A protein surface made mostly of loops, edged by bits of strand and helix, poses an awkward chemical problem. Charged side chains, aromatic rings and exposed backbone lie close together, and a binder must cover the greasy parts without leaving polar groups stranded. Here that surface belongs to a DUF3892 domain-containing protein from Clostridia, and the binder is a nanobody. Nothing below is measured: the structures are predictions, and every effect on binding is a computational judgement of the modelled interface.

Target sequence, possibly one domain of the protein: MAEYNRHIERIANVRKNENGDIVAVRTDKGNVYSIDEAINKVKANEISGVTVEKDSSGKERLASNPTGLHYSFLDDVPEF

Starting nanobody: QVQLQESGGGLVQAGGSLRLSCTYSGQTSGIVRMGWFRQAPGKERETVATIKMSDGSTQYADAVKGRFTISRDNAKDTVYLEMNSLKPEDTAVYYCASRSVLDGMLLDWNWGQGTQVTVSS

Modelled complex:
């Protein structure tokens, strides 16, 4: 029986609200997730290339910061 | 694909200045960000500075803020890193890098070969 790879997705697009917060993502597989759904998928290792961080209030968010810089590749993905 | 050519590295005394250059060529219309990274002996490669190609906005590592400046010359397809007030801890191989969007997807960093910067005390 052939071994199947896990169904792992990568973020290709983001949707932002008027404050610049990410409210939804679209993946390379074409799936659209709310930010809460995307966070759950990252925790389950079903979306790769990003991590989940907590802000000072304990709210979770997606992050992919390079070492020593306040740059996230999520700033460069196209919006949808 | 994008080809990167770095130059301008060398040996300099602490407190001195250098300017690194990176010329990019090939399929450059997709580039959304250029950057400089560095790797010191025994350490992981770290981001130094980036510039967003659409609006020229810049971001810097805390360790280099106020001393280093990333800039670009669109007419020459070149990105620069001006390094002032150099310290021995700035000694590293410096890499130019580009990041592109292709078919709606943000690609991983594309790296140059690197140029050595050595700052003597």
């Amino acid at each position: 029986m052939a071994e199947y790879n896990r169904h792992i997705e990568r973020i290709a697009n983001v949707r932002k609200n008027e404050n610049g917060d990410i409210v939804a993502v679209r993946t390379d597989k074409g799936n659209v997730y709310s930010i809460d759904e995307a966070i759950n998928k990252v925790k389950a290792n079903e979306i790769s290339g990003v991590t989940v961080e907590k802000d000072s209030s304990g709210k979770e968010r997606l992050a992919s910061n390079p070492t020593g810089l306040h740059y996230s590749f999520l700033d460069d993905v196209p919006e949808f | 694909q994008v080809q990167l050519q770095e130059s301008g590295g060398g040996l300099v005394q602490a407190g001195g200045s250098l300017r690194l250059s990176c010329t990019y060529s090939g399929q450059t219309s997709g580039i959304v960000r250029m950057g400089w990274f560095r790797q010191a002996p025994g350490k992981e490669r770290e981001t130094v500075a980036t510039i967003k190609m659409s609006d020229g906005s810049t971001q810097y590592a805390d360790a280099v803020k106020g001393r280093f400046t990333i800039s670009r010359d669109n007419a020459k397809d070149t990105v620069y890193l001006e390094m002032n007030s150099l310290k021995p801890e700035d000694t590293a191989v410096y890499y130019c890098a580009s990041r592109s969007v292709l078919d709606g997807m943000l690609l991983d960093w594309n790296w140059g070969q690197g140029t050595q910067v050595t700052v003597s005390s």

Numbering runs sequentially along each chain and follows no antibody scheme. All edits are in the nanobody, and each candidate is built on, and compared with, the running best.

## Candidate 1

What happens when Gly104 to Asp and Leu106 to Arg put charges into CDR3?

Result: The modelled interface deteriorates, and the starting design remains the running best. There, Leu106 rests against the target's Phe73, Asp76 and Val77, while Gly104 only grazes its Ala12, Asn13 and Pro78. The candidate has no reliable placement. Charge may be costly among these largely nonpolar neighbours, but either edit could be responsible.

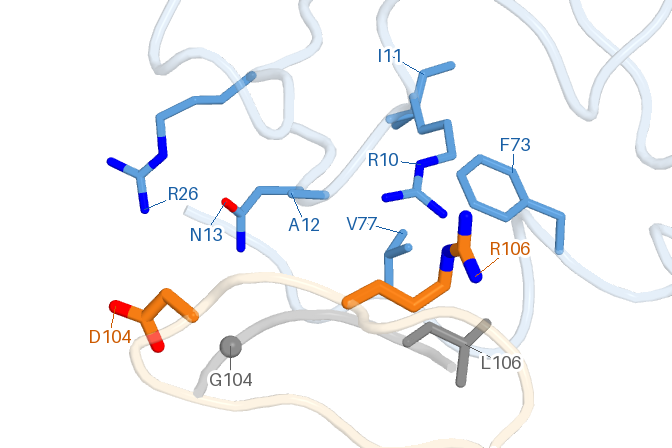
Leu106 to Arg and Gly104 to Asp, with old side chains gray, new ones orange and target residues, including Ala12, Asn13, Phe73 and Val77, blue. Dashes in these pictures mark polar contacts in a single prediction; the text follows the consensus of the predictions, so the two can differ.

## Candidate 2

How do hydrophobic edits at the same positions fare, Gly104 to Ile and Leu106 to Phe?

Result: Again the modelled interface deteriorates, and the edits are dropped. No dependable pose emerges, so greasiness alone is not enough. A rigid ring may not fit where leucine meets the target's Phe73 and Val77, or position 104 may need glycine's small size and flexibility.

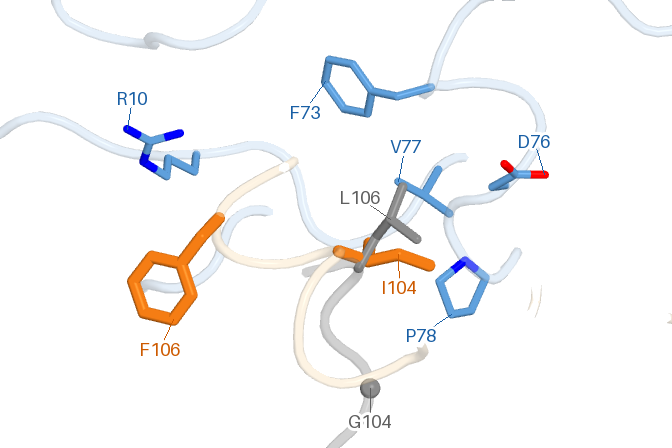
Leu106 to Phe and Gly104 to Ile, laid onto the earlier pose, near target Phe73, Asp76, Val77 and Pro78.

## Candidate 3

What follows from Arg33 to Tyr in CDR1 together with Arg99 to Glu in CDR3?

Result: The pair makes the modelled interface deteriorate and is discarded. Arg33 lies against the target's Tyr71 and Asp76 and forms a salt bridge with the latter; Arg99 just brushes the target's Tyr71 and Phe73. The candidate cannot be placed with confidence. Tyrosine cannot supply the salt bridge, and glutamate might repel Asp76, though the two effects cannot be separated.

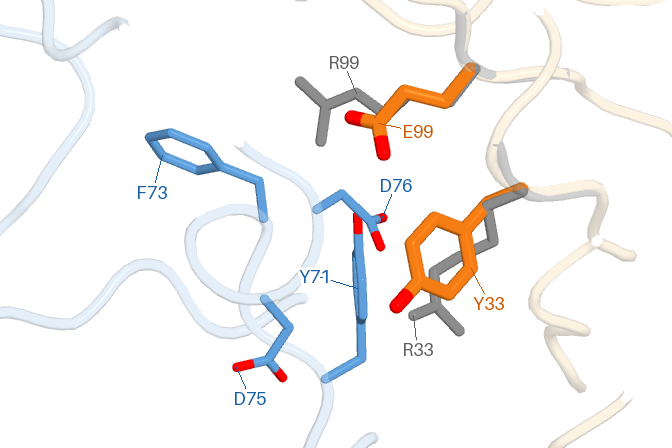
Arg33 to Tyr and Arg99 to Glu, laid onto the earlier pose, with target Tyr71, Phe73, Asp75 and Asp76.

## Candidate 4

What do Thr50 to Lys in CDR2 and Trp109 to Met in CDR3 do?

Result: The modelled interface deteriorates, so neither is kept. Trp109 leans on the target's Tyr71, whereas Thr50 has no consistent partner. With both changed, the pose becomes uncertain. Losing an aromatic ring could explain this, as could introducing a long, charged side chain at position 50.

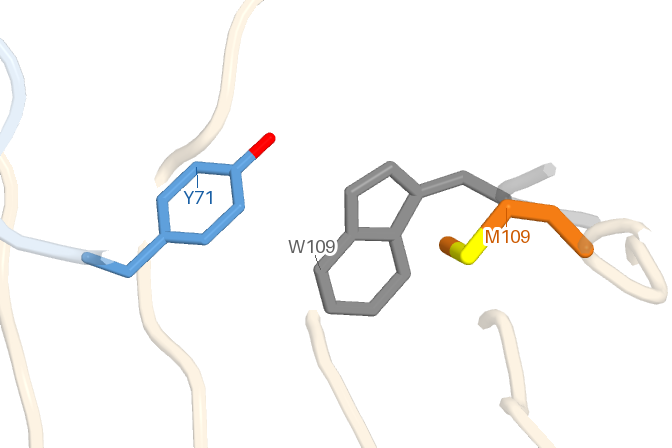
Trp109 to Met beside target Tyr71.

## Candidate 5

What is the effect of Leu106 to Lys alone, in CDR3?

Result: This edit is set aside because the modelled interface deteriorates. Leucine's packing against the target's Phe73, Asp76 and Val77 gives way to an unresolved pose. Although Asp76 might seem to invite a positive charge, the position appears to need a compact hydrophobic side chain more.

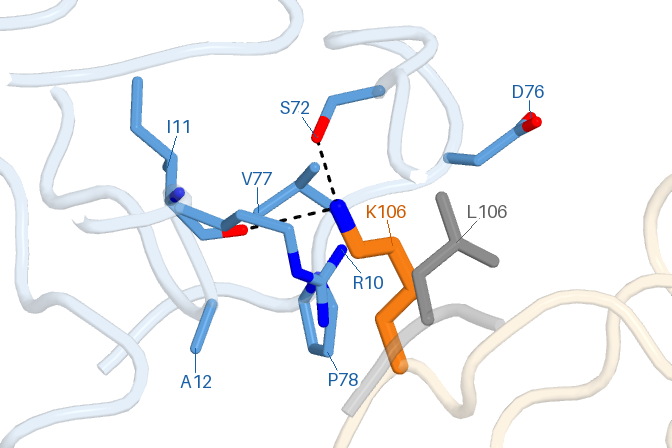
Leu106 to Lys among target residues including Arg10, Ala12, Asp76 and Val77.

## Candidate 6

How does the design respond to Thr50 to Ser in CDR2 and Trp109 to Tyr in CDR3?

Result: The modelled interface improves, making this the running best. Ser50, like threonine, has no lasting target contact, and Tyr109 only skims the target's Leu69 and Ser72 instead of packing on Tyr71. The nanobody shifts, however. Its Arg33 moves from the target's Tyr71 to Ser72, its Arg99 settles against Asp76, and its framework Thr47 hydrogen-bonds to the backbone of Gly68. The gain plausibly comes from this repositioning, which cannot be assigned to either edit.

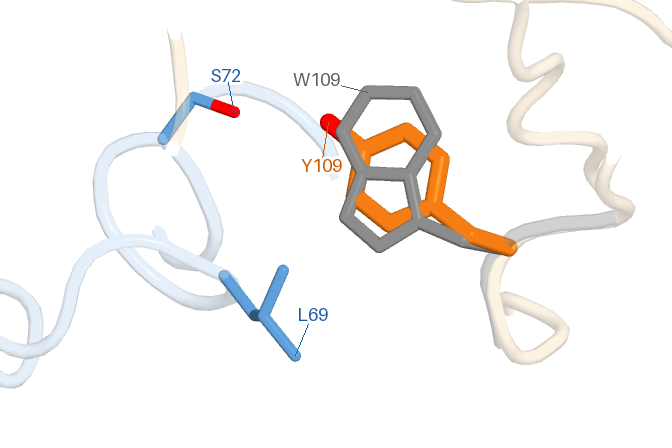
Trp109 to Tyr, with the old binder laid onto the new pose, near target Leu69 and Ser72.

## Candidate 7

What comes of the conservative CDR3 edits Val101 to Leu and Leu106 to Ile?

Result: The modelled interface deteriorates, and the running best stands. Position 101 still sits on the target's Pro78, and position 106 on its Phe73, Asp76 and Val77. The contacts therefore do not explain the loss, though side-chain shape may matter.

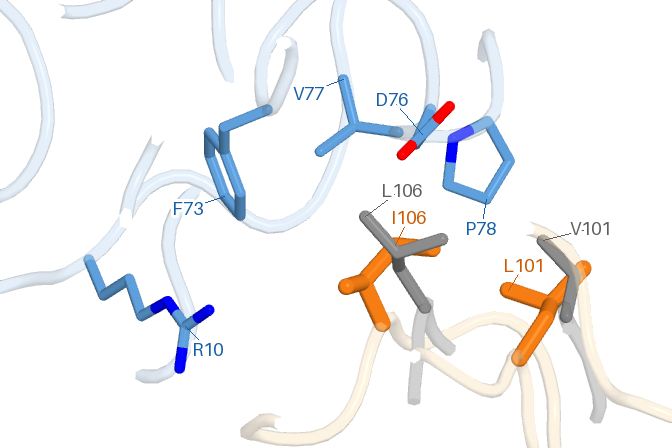
Leu106 to Ile and Val101 to Leu, with target Phe73, Asp76, Val77 and Pro78.

## Candidate 8

What does Arg33 to Lys, which preserves the charge in CDR1, do?

Result: The modelled interface deteriorates sharply, so arginine stays. In the running best it packs against the target's Ser72 and Asp76, hydrogen-bonding to the first and forming a salt bridge with the second. Lysine yields no trustworthy pose. Charge alone seems insufficient: arginine's flat guanidinium group reaches farther and can donate hydrogen bonds to neighbouring partners at once.

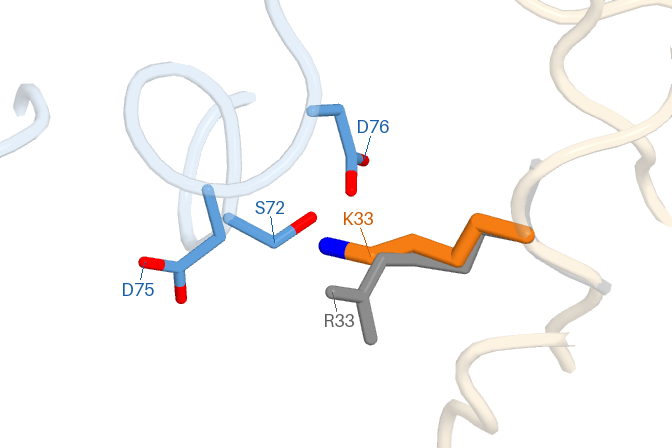
Arg33 to Lys, laid onto the earlier pose, with target Ser72, Asp75 and Asp76.

## Candidate 9

How do Arg99 to Leu and Leu106 to Phe, both in CDR3, affect the design?

Result: A large deterioration of the modelled interface rules the pair out. In the current pose, Arg99 hydrogen-bonds to the target's Ser72 and makes a salt bridge with Asp76, while Leu106 covers the target's Phe73, Asp76 and Val77. The candidate finds no convincing placement. Phe106 also appears in candidate 2, which makes it a suspect, but it is never tested alone.

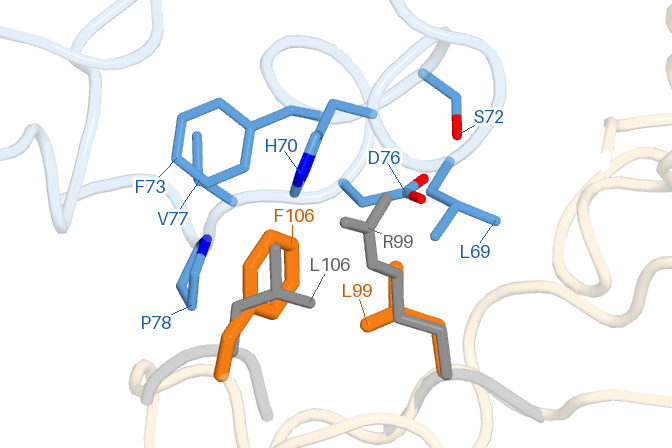
Leu106 to Phe and Arg99 to Leu, laid onto the earlier pose, with target Ser72, Phe73, Asp76 and Val77.

## Candidate 10

What happens with Gln59 to Tyr in CDR2 and Tyr109 to Trp, restoring the original CDR3 residue?

Result: The modelled interface improves, and both edits carry forward. Where Gln59 meets the target's Tyr71, Tyr59 lies against its Pro66 and Phe73, natural partners for an aromatic ring. Trp109 replaces tyrosine's glancing contacts with packing on the target's His70 and Tyr71 and a hydrogen bond to the Tyr71 backbone.

The pose shifts again. The nanobody's framework Phe37 reaches the target's Tyr71, and Arg33 trades packing on Ser72 and Asp76 for Phe73 while keeping its salt bridge. The nanobody's Thr47 loses its bond to Gly68, and its Arg99 comes near the target's like-charged Arg10. The added aromatic packing probably outweighs these costs, but the credit belongs to the pair.

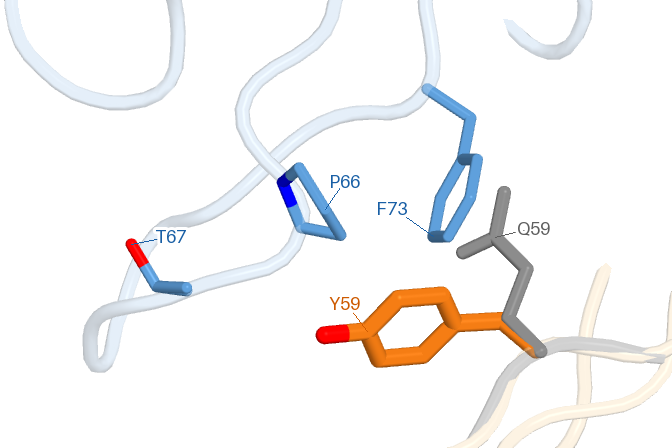
Gln59 to Tyr, with the old binder laid onto the new pose, near target Pro66, Thr67 and Phe73.

## Candidate 11

What do Ser50 to Thr in CDR2 and Asp108 to Pro in CDR3 bring?

Result: The modelled interface deteriorates markedly, and both are rejected. Thr50 packs against the target's Phe73, which serine merely grazes. Pro108, though, has no steady partner, whereas aspartate forms a salt bridge with the target's Arg10 and a hydrogen bond with His70. The nanobody's Trp109 also slips off His70, and its Arg99 no longer crowds Arg10. Losing the carboxylate is the likeliest cause, although it is not isolated here.

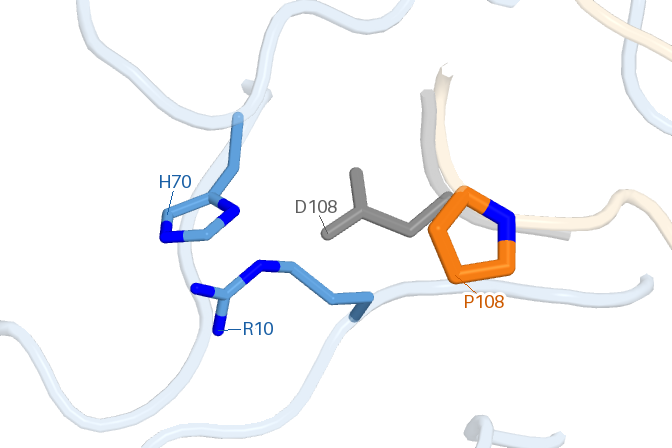
Asp108 to Pro beside target Arg10 and His70.

## Candidate 12

How does Arg99 to Met in CDR3 fare?

Result: With methionine the modelled interface improves, giving a new running best. Arg99 hydrogen-bonds to the target's Ser72 and Tyr71 backbone but sits close to its Arg10. Met99 only lightly touches Tyr71, Ser72 and Asp76, and the nanobody's Trp109 loses its packing on His70. Relief of charge repulsion presumably outweighs the lost contacts. Leu99 is also neutral, but candidate 9 tests it in another pose and alongside Phe106.

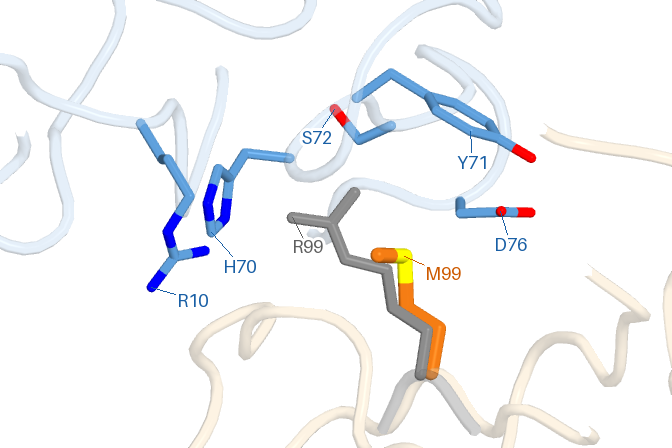
Arg99 to Met, with target Arg10, Tyr71, Ser72 and Asp76.

## Candidate 13

What is the effect of Met105 to Leu in CDR3?

Result: The modelled interface deteriorates steeply, and methionine is retained. Both side chains rest on the target's Ala12, so the contacts leave the loss unexplained. Possibly an unbranched, flexible chain fits against this strand better than a forked one.

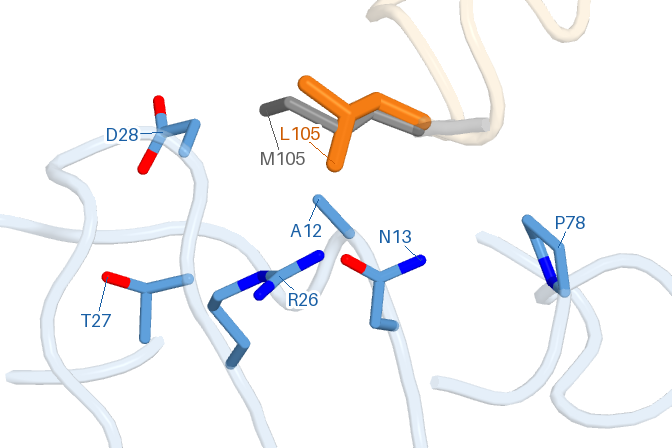
Met105 to Leu near target Ala12, Asn13, Arg26 and Pro78.

## Candidate 14

What follows from Arg33 to Met in CDR1 and Leu106 to Asn in CDR3?

Result: The running best is unchanged, as the modelled interface deteriorates severely. Arg33 lies on the target's Phe73 and pairs with Asp76. Leu106 packs against the target's Ala12, Asp76 and Val77, and its backbone hydrogen-bonds to that of Ala12. The candidate has no credible pose. Methionine removes the charge and asparagine makes a greasy position polar; either might suffice.

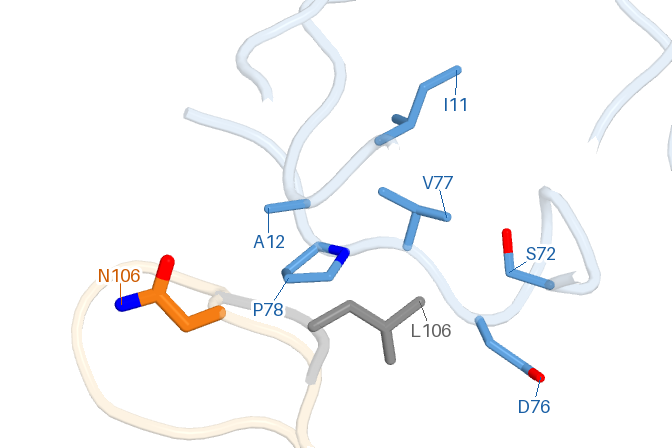
Leu106 to Asn, laid onto the earlier pose, with target Ala12, Asp76, Val77 and Pro78.

## Candidate 15

What does Tyr59 to Arg in CDR2 do?

Result: Tyrosine stays, since the modelled interface deteriorates. Arginine keeps the contact with the target's Phe73 but loses Pro66, and the nanobody's Phe37 and Trp109 both stop packing on the target's Tyr71. The ring at position 59 thus seems to help seat the wider aromatic cluster.

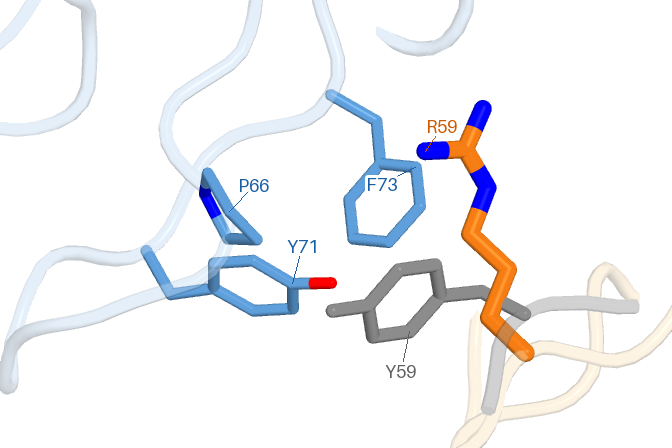
Tyr59 to Arg, with target Pro66, Tyr71 and Phe73.

## Candidate 16

How does the design respond to Leu107 to Gln in CDR3?

Result: The modelled interface improves, and this becomes the running best. Leucine and glutamine alike make only fleeting contact with the target's Arg10, so no new interaction accounts for the gain. A polar amide may simply be more comfortable than a greasy side chain beside that charge.

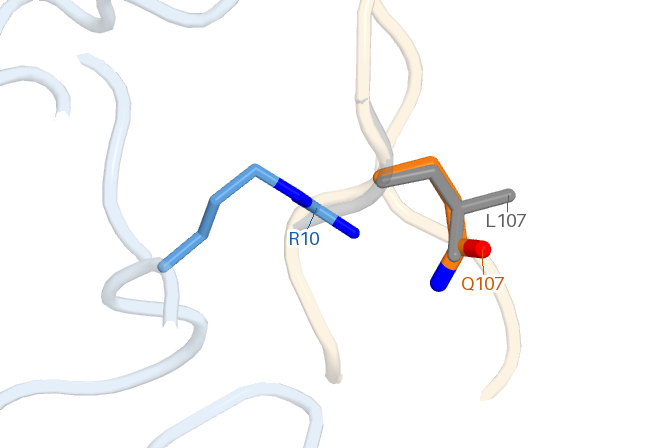
Leu107 to Gln beside target Arg10.

## Candidate 17

What comes of Asp108 to Gly in CDR3?

Result: The modelled interface deteriorates, and aspartate is kept. Glycine only grazes the target's Arg10, giving up the salt bridge and the hydrogen bond to His70. The nanobody's Leu106 gains a backbone hydrogen bond to Arg10, but its Thr47 loses a hydrogen bond to the target's Tyr71 and its Met99 loses packing on Ser72. Together with candidate 11, this suggests that the carboxylate anchors this side of the interface.

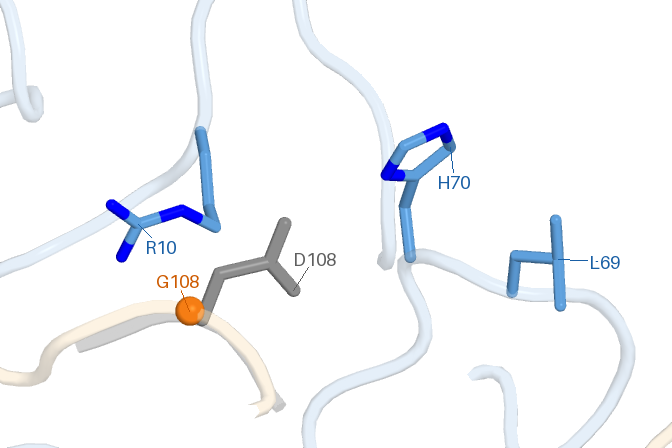
Asp108 to Gly, with target Arg10, Leu69 and His70.

## The overall best

Candidate 16 is the overall best, with a confidently modelled interface that is greatly improved over the start. It carries Thr50 to Ser, Gln59 to Tyr, Arg99 to Met and Leu107 to Gln, with position 109 back at tryptophan.

Final nanobody: QVQLQESGGGLVQAGGSLRLSCTYSGQTSGIVRMGWFRQAPGKERETVASIKMSDGSTYYADAVKGRFTISRDNAKDTVYLEMNSLKPEDTAVYYCASMSVLDGMLQDWNWGQGTQVTVSS

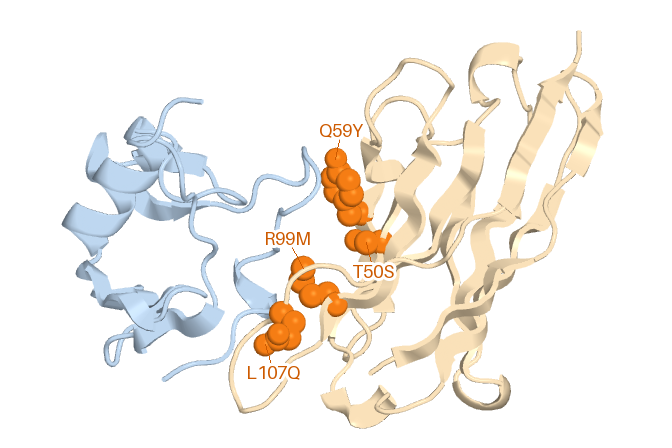
The whole final complex, with the target pale blue, the binder pale orange and side chains that differ from the start as orange spheres.

## What this target wants

The predictions favor specific partners for two target charges: arginine at binder position 33 for Asp76, and aspartate at 108 for Arg10 and His70. They also favor aromatic cover for the target's loop, with Tyr59 on Pro66 and Phe73, and Trp109 and Phe37 on Tyr71. The nanobody's framework contributes further through Thr47 on the target's Tyr71, and Arg45 and Trp111 on Leu69, though these positions are never varied.

In CDR3, the models prefer leucine at 106 against the target's Ala12, Asp76 and Val77, methionine at 105 on Ala12, and neutral methionine at 99 and glutamine at 107 near Arg10. Val101 on the target's Pro78, Gly104 with its backbone bond to Asn13, and Ser50 are reasonable to keep, but are only tested in paired edits.

The predictions argue against charge at 106, arginine at 59, removal of the carboxylate at 108 and, in the final pose, a positive charge at 99. They also warn against assuming that similar residues are interchangeable: lysine at 33 and leucine at 105 cause some of the largest modelled losses.